Side chains at the interface of a minibinder and LolD

On one helix of LolD sits a phenylalanine that our starting binder surrounded with side chains from two helices of its own. LolD, the target, is the ATP-binding protein of the bacterial lipoprotein-releasing system, and the binder was a helical miniprotein of 88 residues. All structures and binding effects here were computed, and none has been checked by experiment.

The target sequence: MWERRGGHVDVTEPGRAPSSAGAADFLARFDGDLEAAIAALRAAAGTGTPATTAPIPTPRRPARPRSGRALIDVTDLRKTYTVGRQKIQALDGVSLTIDEGEFVALVGASGSGKSTLLQLIGGLDKPSAGRIVVDGADIGRMRDAKLSTFRNSTIGFVFQFFYLQPFLQLVTNTEVPGMFAGTKRGPRREHALSLIDEVGLTERAKHRPREMSGGQMQRAAIARALLNRPKLLLADEPTGNLDSVTGATIMDLFEQIRDESGTTVVMVTHDEEMAARADRTIRLRDGLIVPQEVPA

The starting binder: MNKFAIEIIKMLRELAKDPKTVKKYGHHFYDIFMYLMWVEGNGNDPKMRGIREVQKKLFLKAIKEAEKGDEKMKKIAEVMKKYLESKQ

Predicted structure:
Amino acid sequence: MWERRGGHVDVTEPGRAPSSAGAADFLARFDGDLEAAIAALRAAAGTGTPATTAPIPTPRRPARPRSGRALIDVTDLRKTYTVGRQKIQALDGVSLTIDEGEFVALVGASGSGKSTLLQLIGGLDKPSAGRIVVDGADIGRMRDAKLSTFRNSTIGFVFQFFYLQPFLQLVTNTEVPGMFAGTKRGPRREHALSLIDEVGLTERAKHRPREMSGGQMQRAAIARALLNRPKLLLADEPTGNLDSVTGATIMDLFEQIRDESGTTVVMVTHDEEMAARADRTIRLRDGLIVPQEVPA
Amino acid sequence: MNKFAIEIIKMLRELAKDPKTVKKYGHHFYDIFMYLMWVEGNGNDPKMRGIREVQKKLFLKAIKEAEKGDEKMKKIAEVMKKYLESKQ
């Protein structure tokens, strides 16, 4: 196992562990969202206060000046999944814009559609209806080959699980996206080393993932995501496997990336403190944007 | 890590050294890499089921295109098929 995954699959409590049949039923109440099910079990154990997921506090980071140019333009976006005989509307008509250089948090309860929206923006799945334009390209209408090239060149992905190759050194892990984009070896490696330095891992360039902490592995995954100089960095629960202190350092790094390179960052999170670090918050509920972000 | 996944990634890195090969197949190589990342790193996370199905279709398409290629491309296609068999 090359990384510490969220949940560690240790969701048991002393004398309270659900059976395998009970676990399947419990997970179904969360639409198969394992992270939501784990969070509910932790709350039931009394280790976290449920109020930390209560109404989001008001402080909003001051917006930095932007070009005003929309990088992401989503119109009436819909996504339906078929699970057995049921159809689930994960997104039920979402419209939004996100400007170049913004750091935006997508928030909502489990099942709200926030991860689905991020995945559609990233071209990892196709919409059922509506339109999605990223960097001027209608990615919902791209042929597979163009979409794959677009993802590799324009979009960097950071996920809750690090997905580093355990047999490769950090510098080699960081280079991989450039290999498939045809970047020459010398410049590619030089850029990978520069990114490793920018994320604070200079001394780890020849280390493998199991020689690294979870925070170091996530910074490594961020370096890899930046190798092809994407315009858009998409992060799905990027601190979900990290303690709060380590998670805050990852957020510092996202802010640095936005500030220094002008890269647009879109993050999905359920963590109130992490969401407050973004320039603005877009809230989802039941596959729809909540009509307002109330300044509290 | 699955032994076939390791071999595939080594073969992708070697194939990516040839600019003509990358020009023709680079997007397939990226799709192969993404699928292996998801499956080997994520297991059967239900939250990722939709992505897994889309990425699996792209992986299968990459096999078919590689079978039409030269001996090196046919070789990686064979290892990719073995990988899928090992996951059943």

That phenylalanine was F180. The binder's first helix lay against it and against target M179 and F167. Its second helix reached from target S148 and R151 to F159 and Y163, and its third passed target L124 and D144. Each variant was made from, and compared with, the best design so far, which I'll call the template.

D31R, in the second helix, made the binder less likely to bind, by the model. The aspartate had formed a hydrogen bond with target S148 and a salt bridge with R151. Arginine only grazed target D144, A145 and S148, and the binder shifted. Placing a positive charge near another probably turned attraction into repulsion.

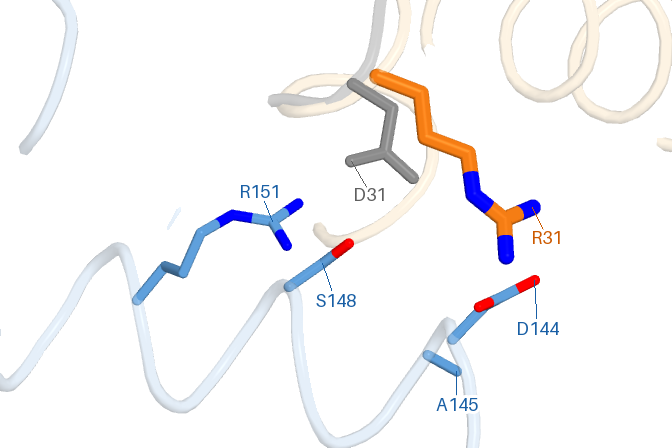
D31R beside target D144, A145, S148 and R151, with the old side chain gray, the new one orange and target residues blue. In every panel, a dashed line is a polar contact in that particular model; the text counts only contacts that most of the models share.

I51A, in the third helix, gave a better predicted binder and became the template. Isoleucine had rested against target Q119 and L124, whereas alanine reached only L124. The lost contact does not explain the gain, though a small side chain may have let the helix settle more easily.

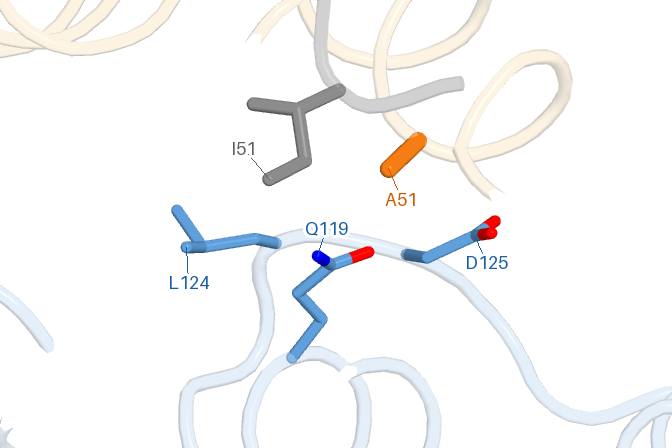
I51A with target Q119, L124 and D125.

Y30H, in the second helix, together with A51R produced a poorer predicted binder. Histidine stayed against target N152 and F180 and hydrogen-bonded to N152, but lost the tyrosine's contact with R151. Arginine left target L124 for a hydrogen bond to S115 and a salt bridge with D236. Despite these new polar contacts, either mutation could have been responsible.

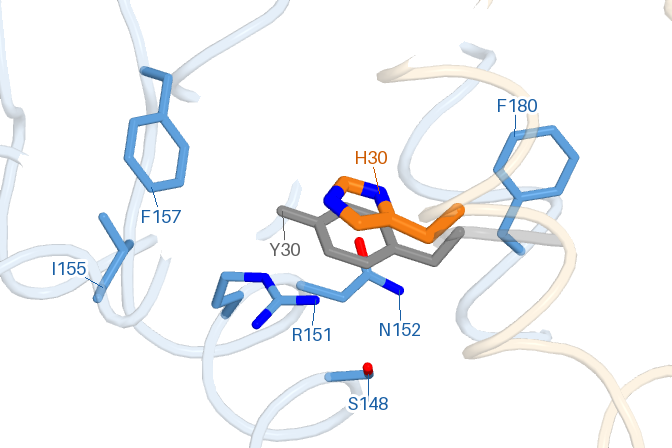
Y30H among target S148, R151, N152 and F180.

With D31T and M37F, both in the second helix, the model rated binding less likely. Threonine kept the hydrogen bond to target S148 but gave up the salt bridge with R151. Phenylalanine added target F159 and R224 to the methionine's contact with Y163. The missing charge or the bulkier ring may have outweighed that extra packing.

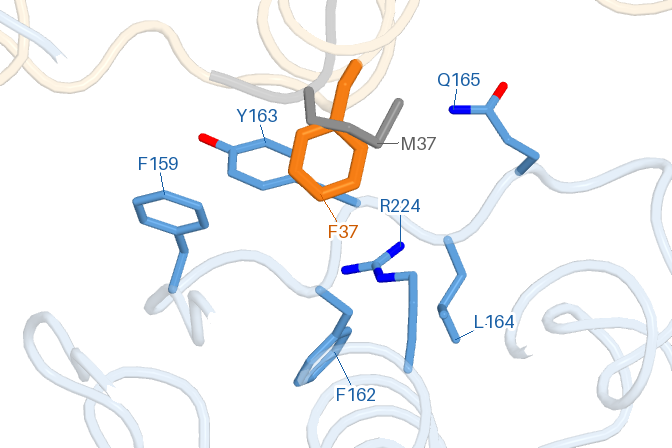
M37F near target F159, Y163 and R224.

D31N left predicted binding about the same, and the template kept its aspartate. Asparagine hydrogen-bonded to both target S148 and R151. Of the replacements so far, only this one still engaged R151, which suggests that holding the arginine mattered more than carrying a negative charge.

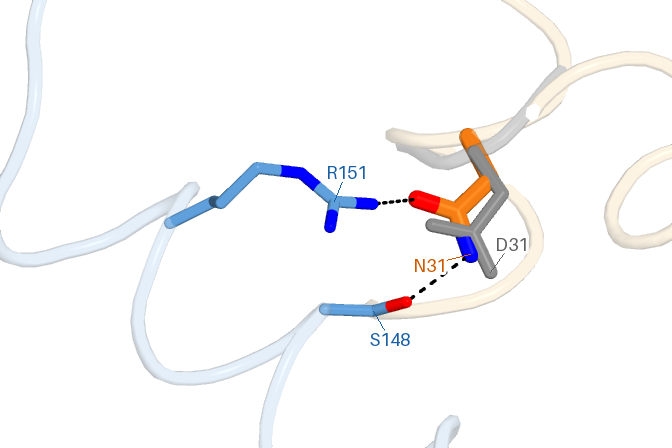
D31N with target S148 and R151.

L12V, in the first helix, combined with D31F made a far poorer predicted binder. In the template, leucine had touched target F180 and aspartate had held S148 and R151. The variant could not be placed reliably, so its contacts are unknown. A shorter hydrophobic side chain and a nonpolar ring at a polar site were both plausible liabilities.

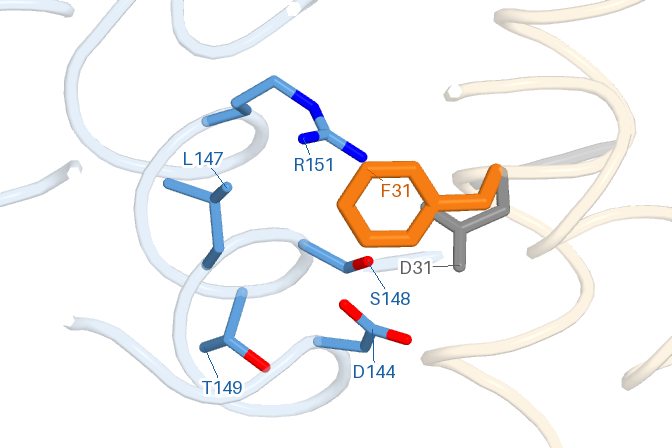
D31F laid onto the earlier design's pose, near target D144, S148 and R151.

G26S in the second helix and L58F in the third left the design far less likely to bind, by the model. Serine, like glycine, only brushed target F180. Phenylalanine kept the leucine's contact with target D144 and also reached R151. It may have crowded that arginine, or the backbone may have needed glycine, but the contacts hardly account for so large a loss.

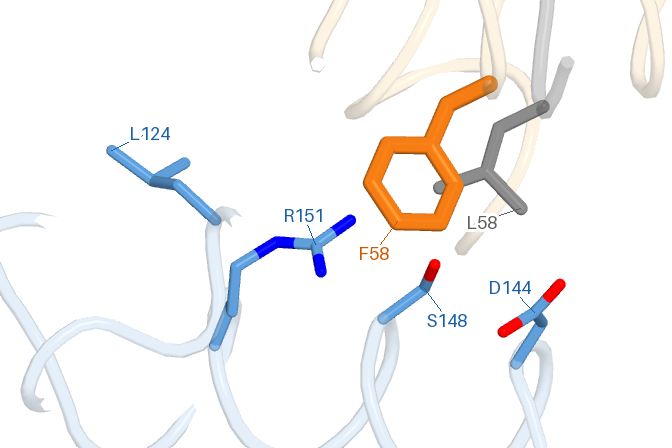
L58F amid target L124, D144, S148 and R151.

N42G in the second helix and V54N in the third yielded a better predicted binder, and both were carried forward. Position 42 made only glancing contact before and after. Valine had skimmed target L124 and D125, while asparagine hydrogen-bonded to the L124 backbone and lay against D125. An amide suits an exposed loop backbone, although neither mutation was tested alone.

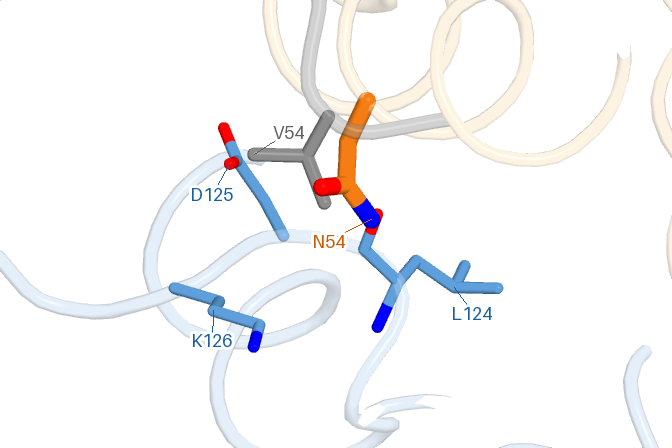
V54N beside target L124, D125 and K126.

E14D, in the first helix, made no real difference to predicted binding and was not kept. Neither side chain had a lasting contact with the target, and the mutation preserved the charge.

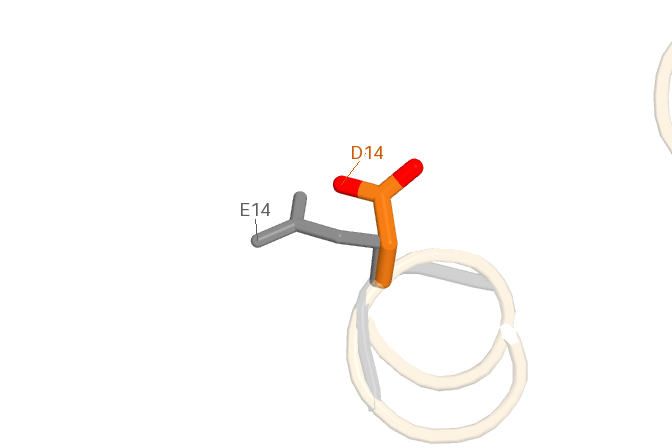
E14D, with no target residue near enough to be drawn.

M1I, at the binder's amino terminus, and F33L, in the second helix, gave a poorer predicted binder. Position 1 kept target F167 but lost P166, while position 33 kept target V176 and F180 but lost Q165. Both replacements were still hydrophobic, so the cost may have come from shorter reach at either position.

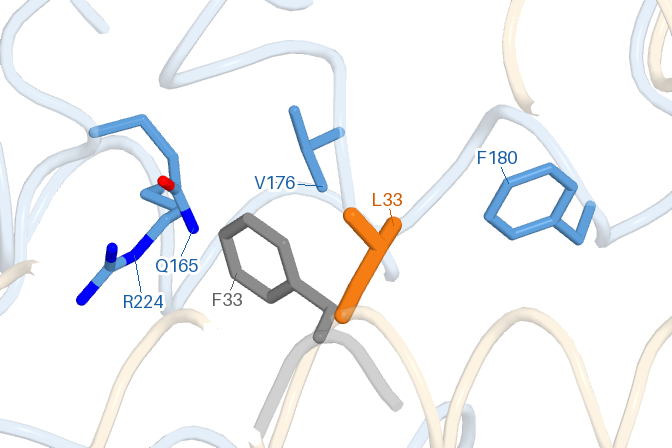
F33L with target Q165, V176, F180 and R224.

Y30H on its own made the design more likely to bind, by the model, and joined the template. Tyrosine had leaned on target R151, N152 and F180. Histidine retained these, added S148, and hydrogen-bonded to R151 and N152, so a compact polar ring seemed to suit this spot. That casts suspicion on A51R in the earlier pair, though the template had changed in between.

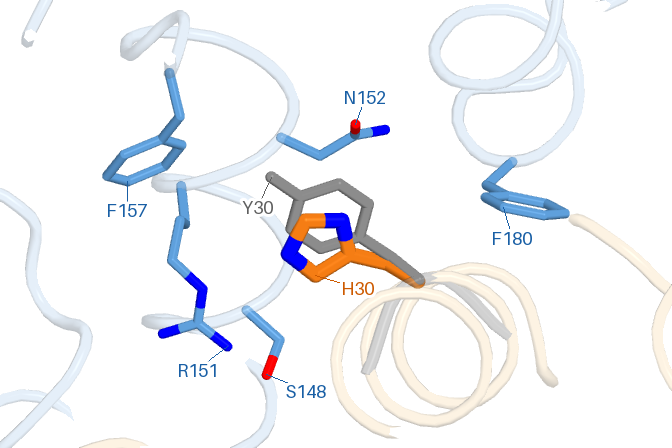
Y30H surrounded by target S148, R151, N152, F157 and F180.

The G42Y variant was about as likely to bind as the template, by the model, so glycine stayed. Where glycine had scarcely met target Y163, tyrosine settled against F159, F161 and Y163 and hydrogen-bonded to D236. Elsewhere, binder M1 lost target F167. The contacts do not make clear why so much new packing brought no benefit.

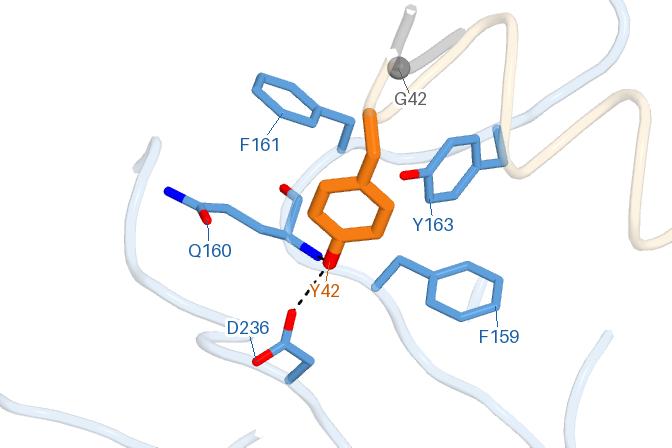
G42Y with target F159, Q160, F161, Y163 and D236.

A16M, in the first helix, resulted in a far poorer predicted binder. Alanine had touched target M179, and methionine reached F180 as well. However, binder V22 lost target G182, and binder H30 lost its hydrogen bond to target R151. A likely reading is that the longer side chain acted as a wedge in a space suited to a methyl group.

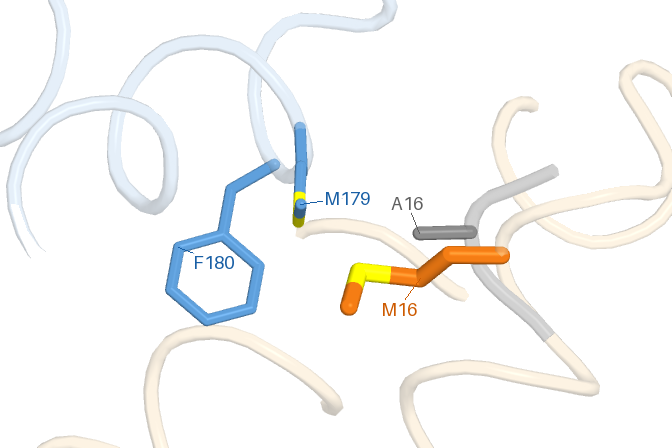
A16M against target M179 and F180.

After I9M and R13V, both in the first helix, predicted binding was essentially unchanged, and the template stood. Methionine met target Q165 and F167 as isoleucine had, while position 13 moved from target L168 to M179. The binder shifted and exchanged several other contacts, so gains and losses may have balanced.

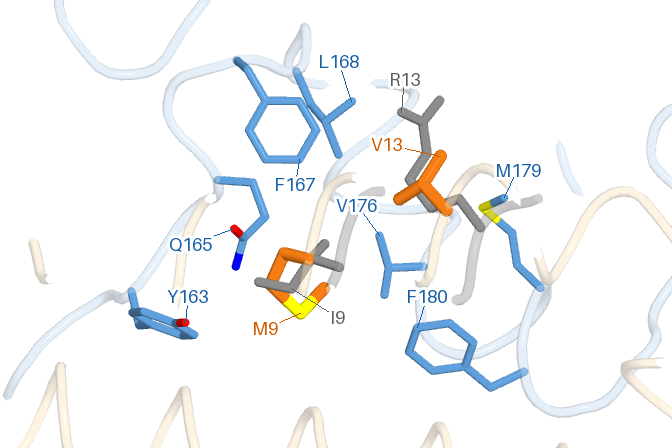
I9M and R13V near target Q165, F167, L168 and M179.

W38I with G42Y, both in the second helix, made a better predicted binder and became the template. Tryptophan had covered target L124, F159 and Y163, whereas isoleucine only grazed F159, and binder M34 now met target L124 and F159. Tyrosine, replacing a glycine with little contact, lay along target F159, Q160 and F161 and hydrogen-bonded to D236 and the Q160 backbone. Since G42Y alone had been neutral on the same template, W38I made the difference, perhaps by giving the tyrosine room. Whether it would help without the tyrosine was not tested.

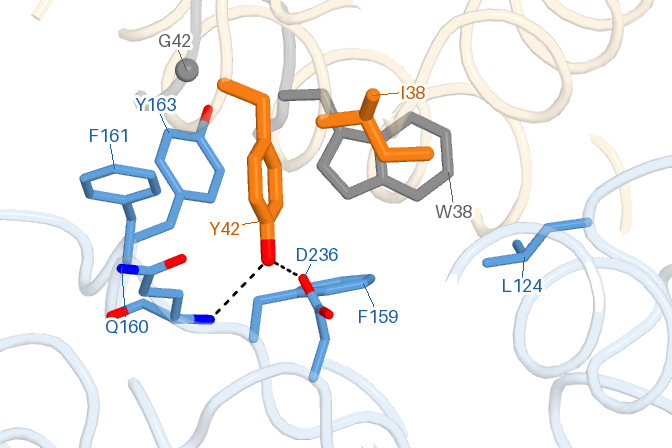
G42Y and W38I with target L124, F159, Q160, F161, Y163 and D236.

R49Y, in the third helix, was neither a better nor a poorer predicted binder, and arginine remained. Both side chains rested on target Y81 and V83, suggesting that this contact called for nonpolar surface, which an arginine's stalk or a tyrosine's ring can supply.

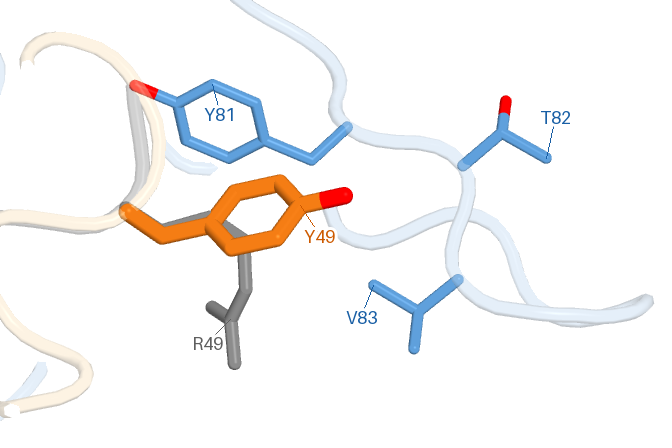
R49Y beside target Y81, T82 and V83.

F29P, early in the second helix, left the modelled likelihood of binding about level and was not adopted. Proline touched target F180 as phenylalanine had. Binder H30 lost target S148 and R151, while binder P19 and K23 gained target G182, possibly in compensation. Proline is generally easier to accommodate near the start of a helix than in its middle.

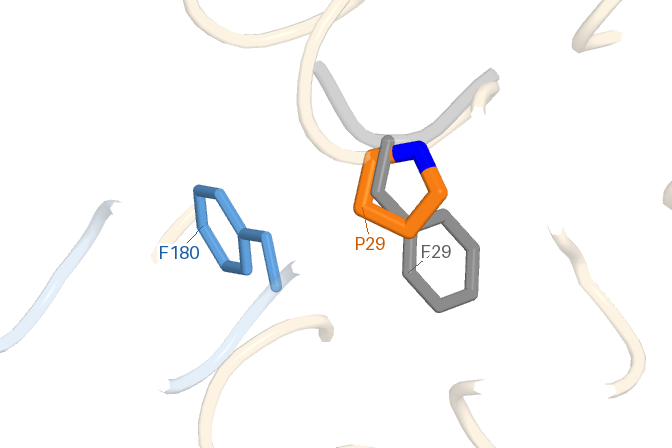
F29P next to target F180.

The best design overall was therefore the template that emerged from W38I and G42Y. Relative to the start it carried Y30H, W38I, N42Y, I51A and V54N, and it was a far better predicted binder, with a confidently modelled interface.

Its sequence: MNKFAIEIIKMLRELAKDPKTVKKYGHHFHDIFMYLMIVEGYGNDPKMRGARENQKKLFLKAIKEAEKGDEKMKKIAEVMKKYLESKQ

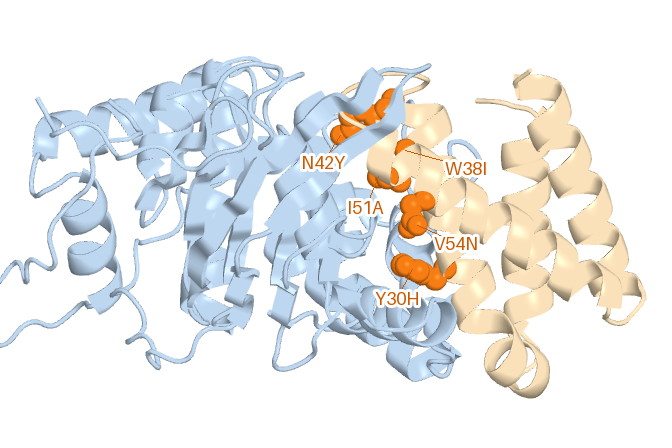
The whole final complex, with the target pale blue, the binder pale orange and side chains that differ from the start as orange spheres.

So what did this target want from a binder? At the polar patch of target S148, R151 and N152, the predictions favored compact hydrogen-bonding side chains: histidine at binder position 30, and aspartate or asparagine at 31. Across target F167, V176, M179 and F180, they favored a hydrophobic face built from binder I9, L12 and F33, with a small alanine at 16.

Along the target loop from F159 to F161, they favored binder tyrosine at 42 when paired with isoleucine rather than tryptophan at 38. Near target L124, they favored binder alanine at 51 and, with less certain credit, asparagine at 54 to bond with the backbone. Binder positions 14, 29 and 49 tolerated the replacements tried.

The predictions argued most directly against arginine at binder position 31 and the bulk of methionine at 16. Paired mutations also gave reason for caution with threonine or phenylalanine at 31, arginine at 51, phenylalanine at 37 or 58, serine at 26, and shorter side chains at 1, 12 or 33. Extra contacts alone did not ensure a better prediction, and each side chain seemed to need room to sit without displacing its neighbors.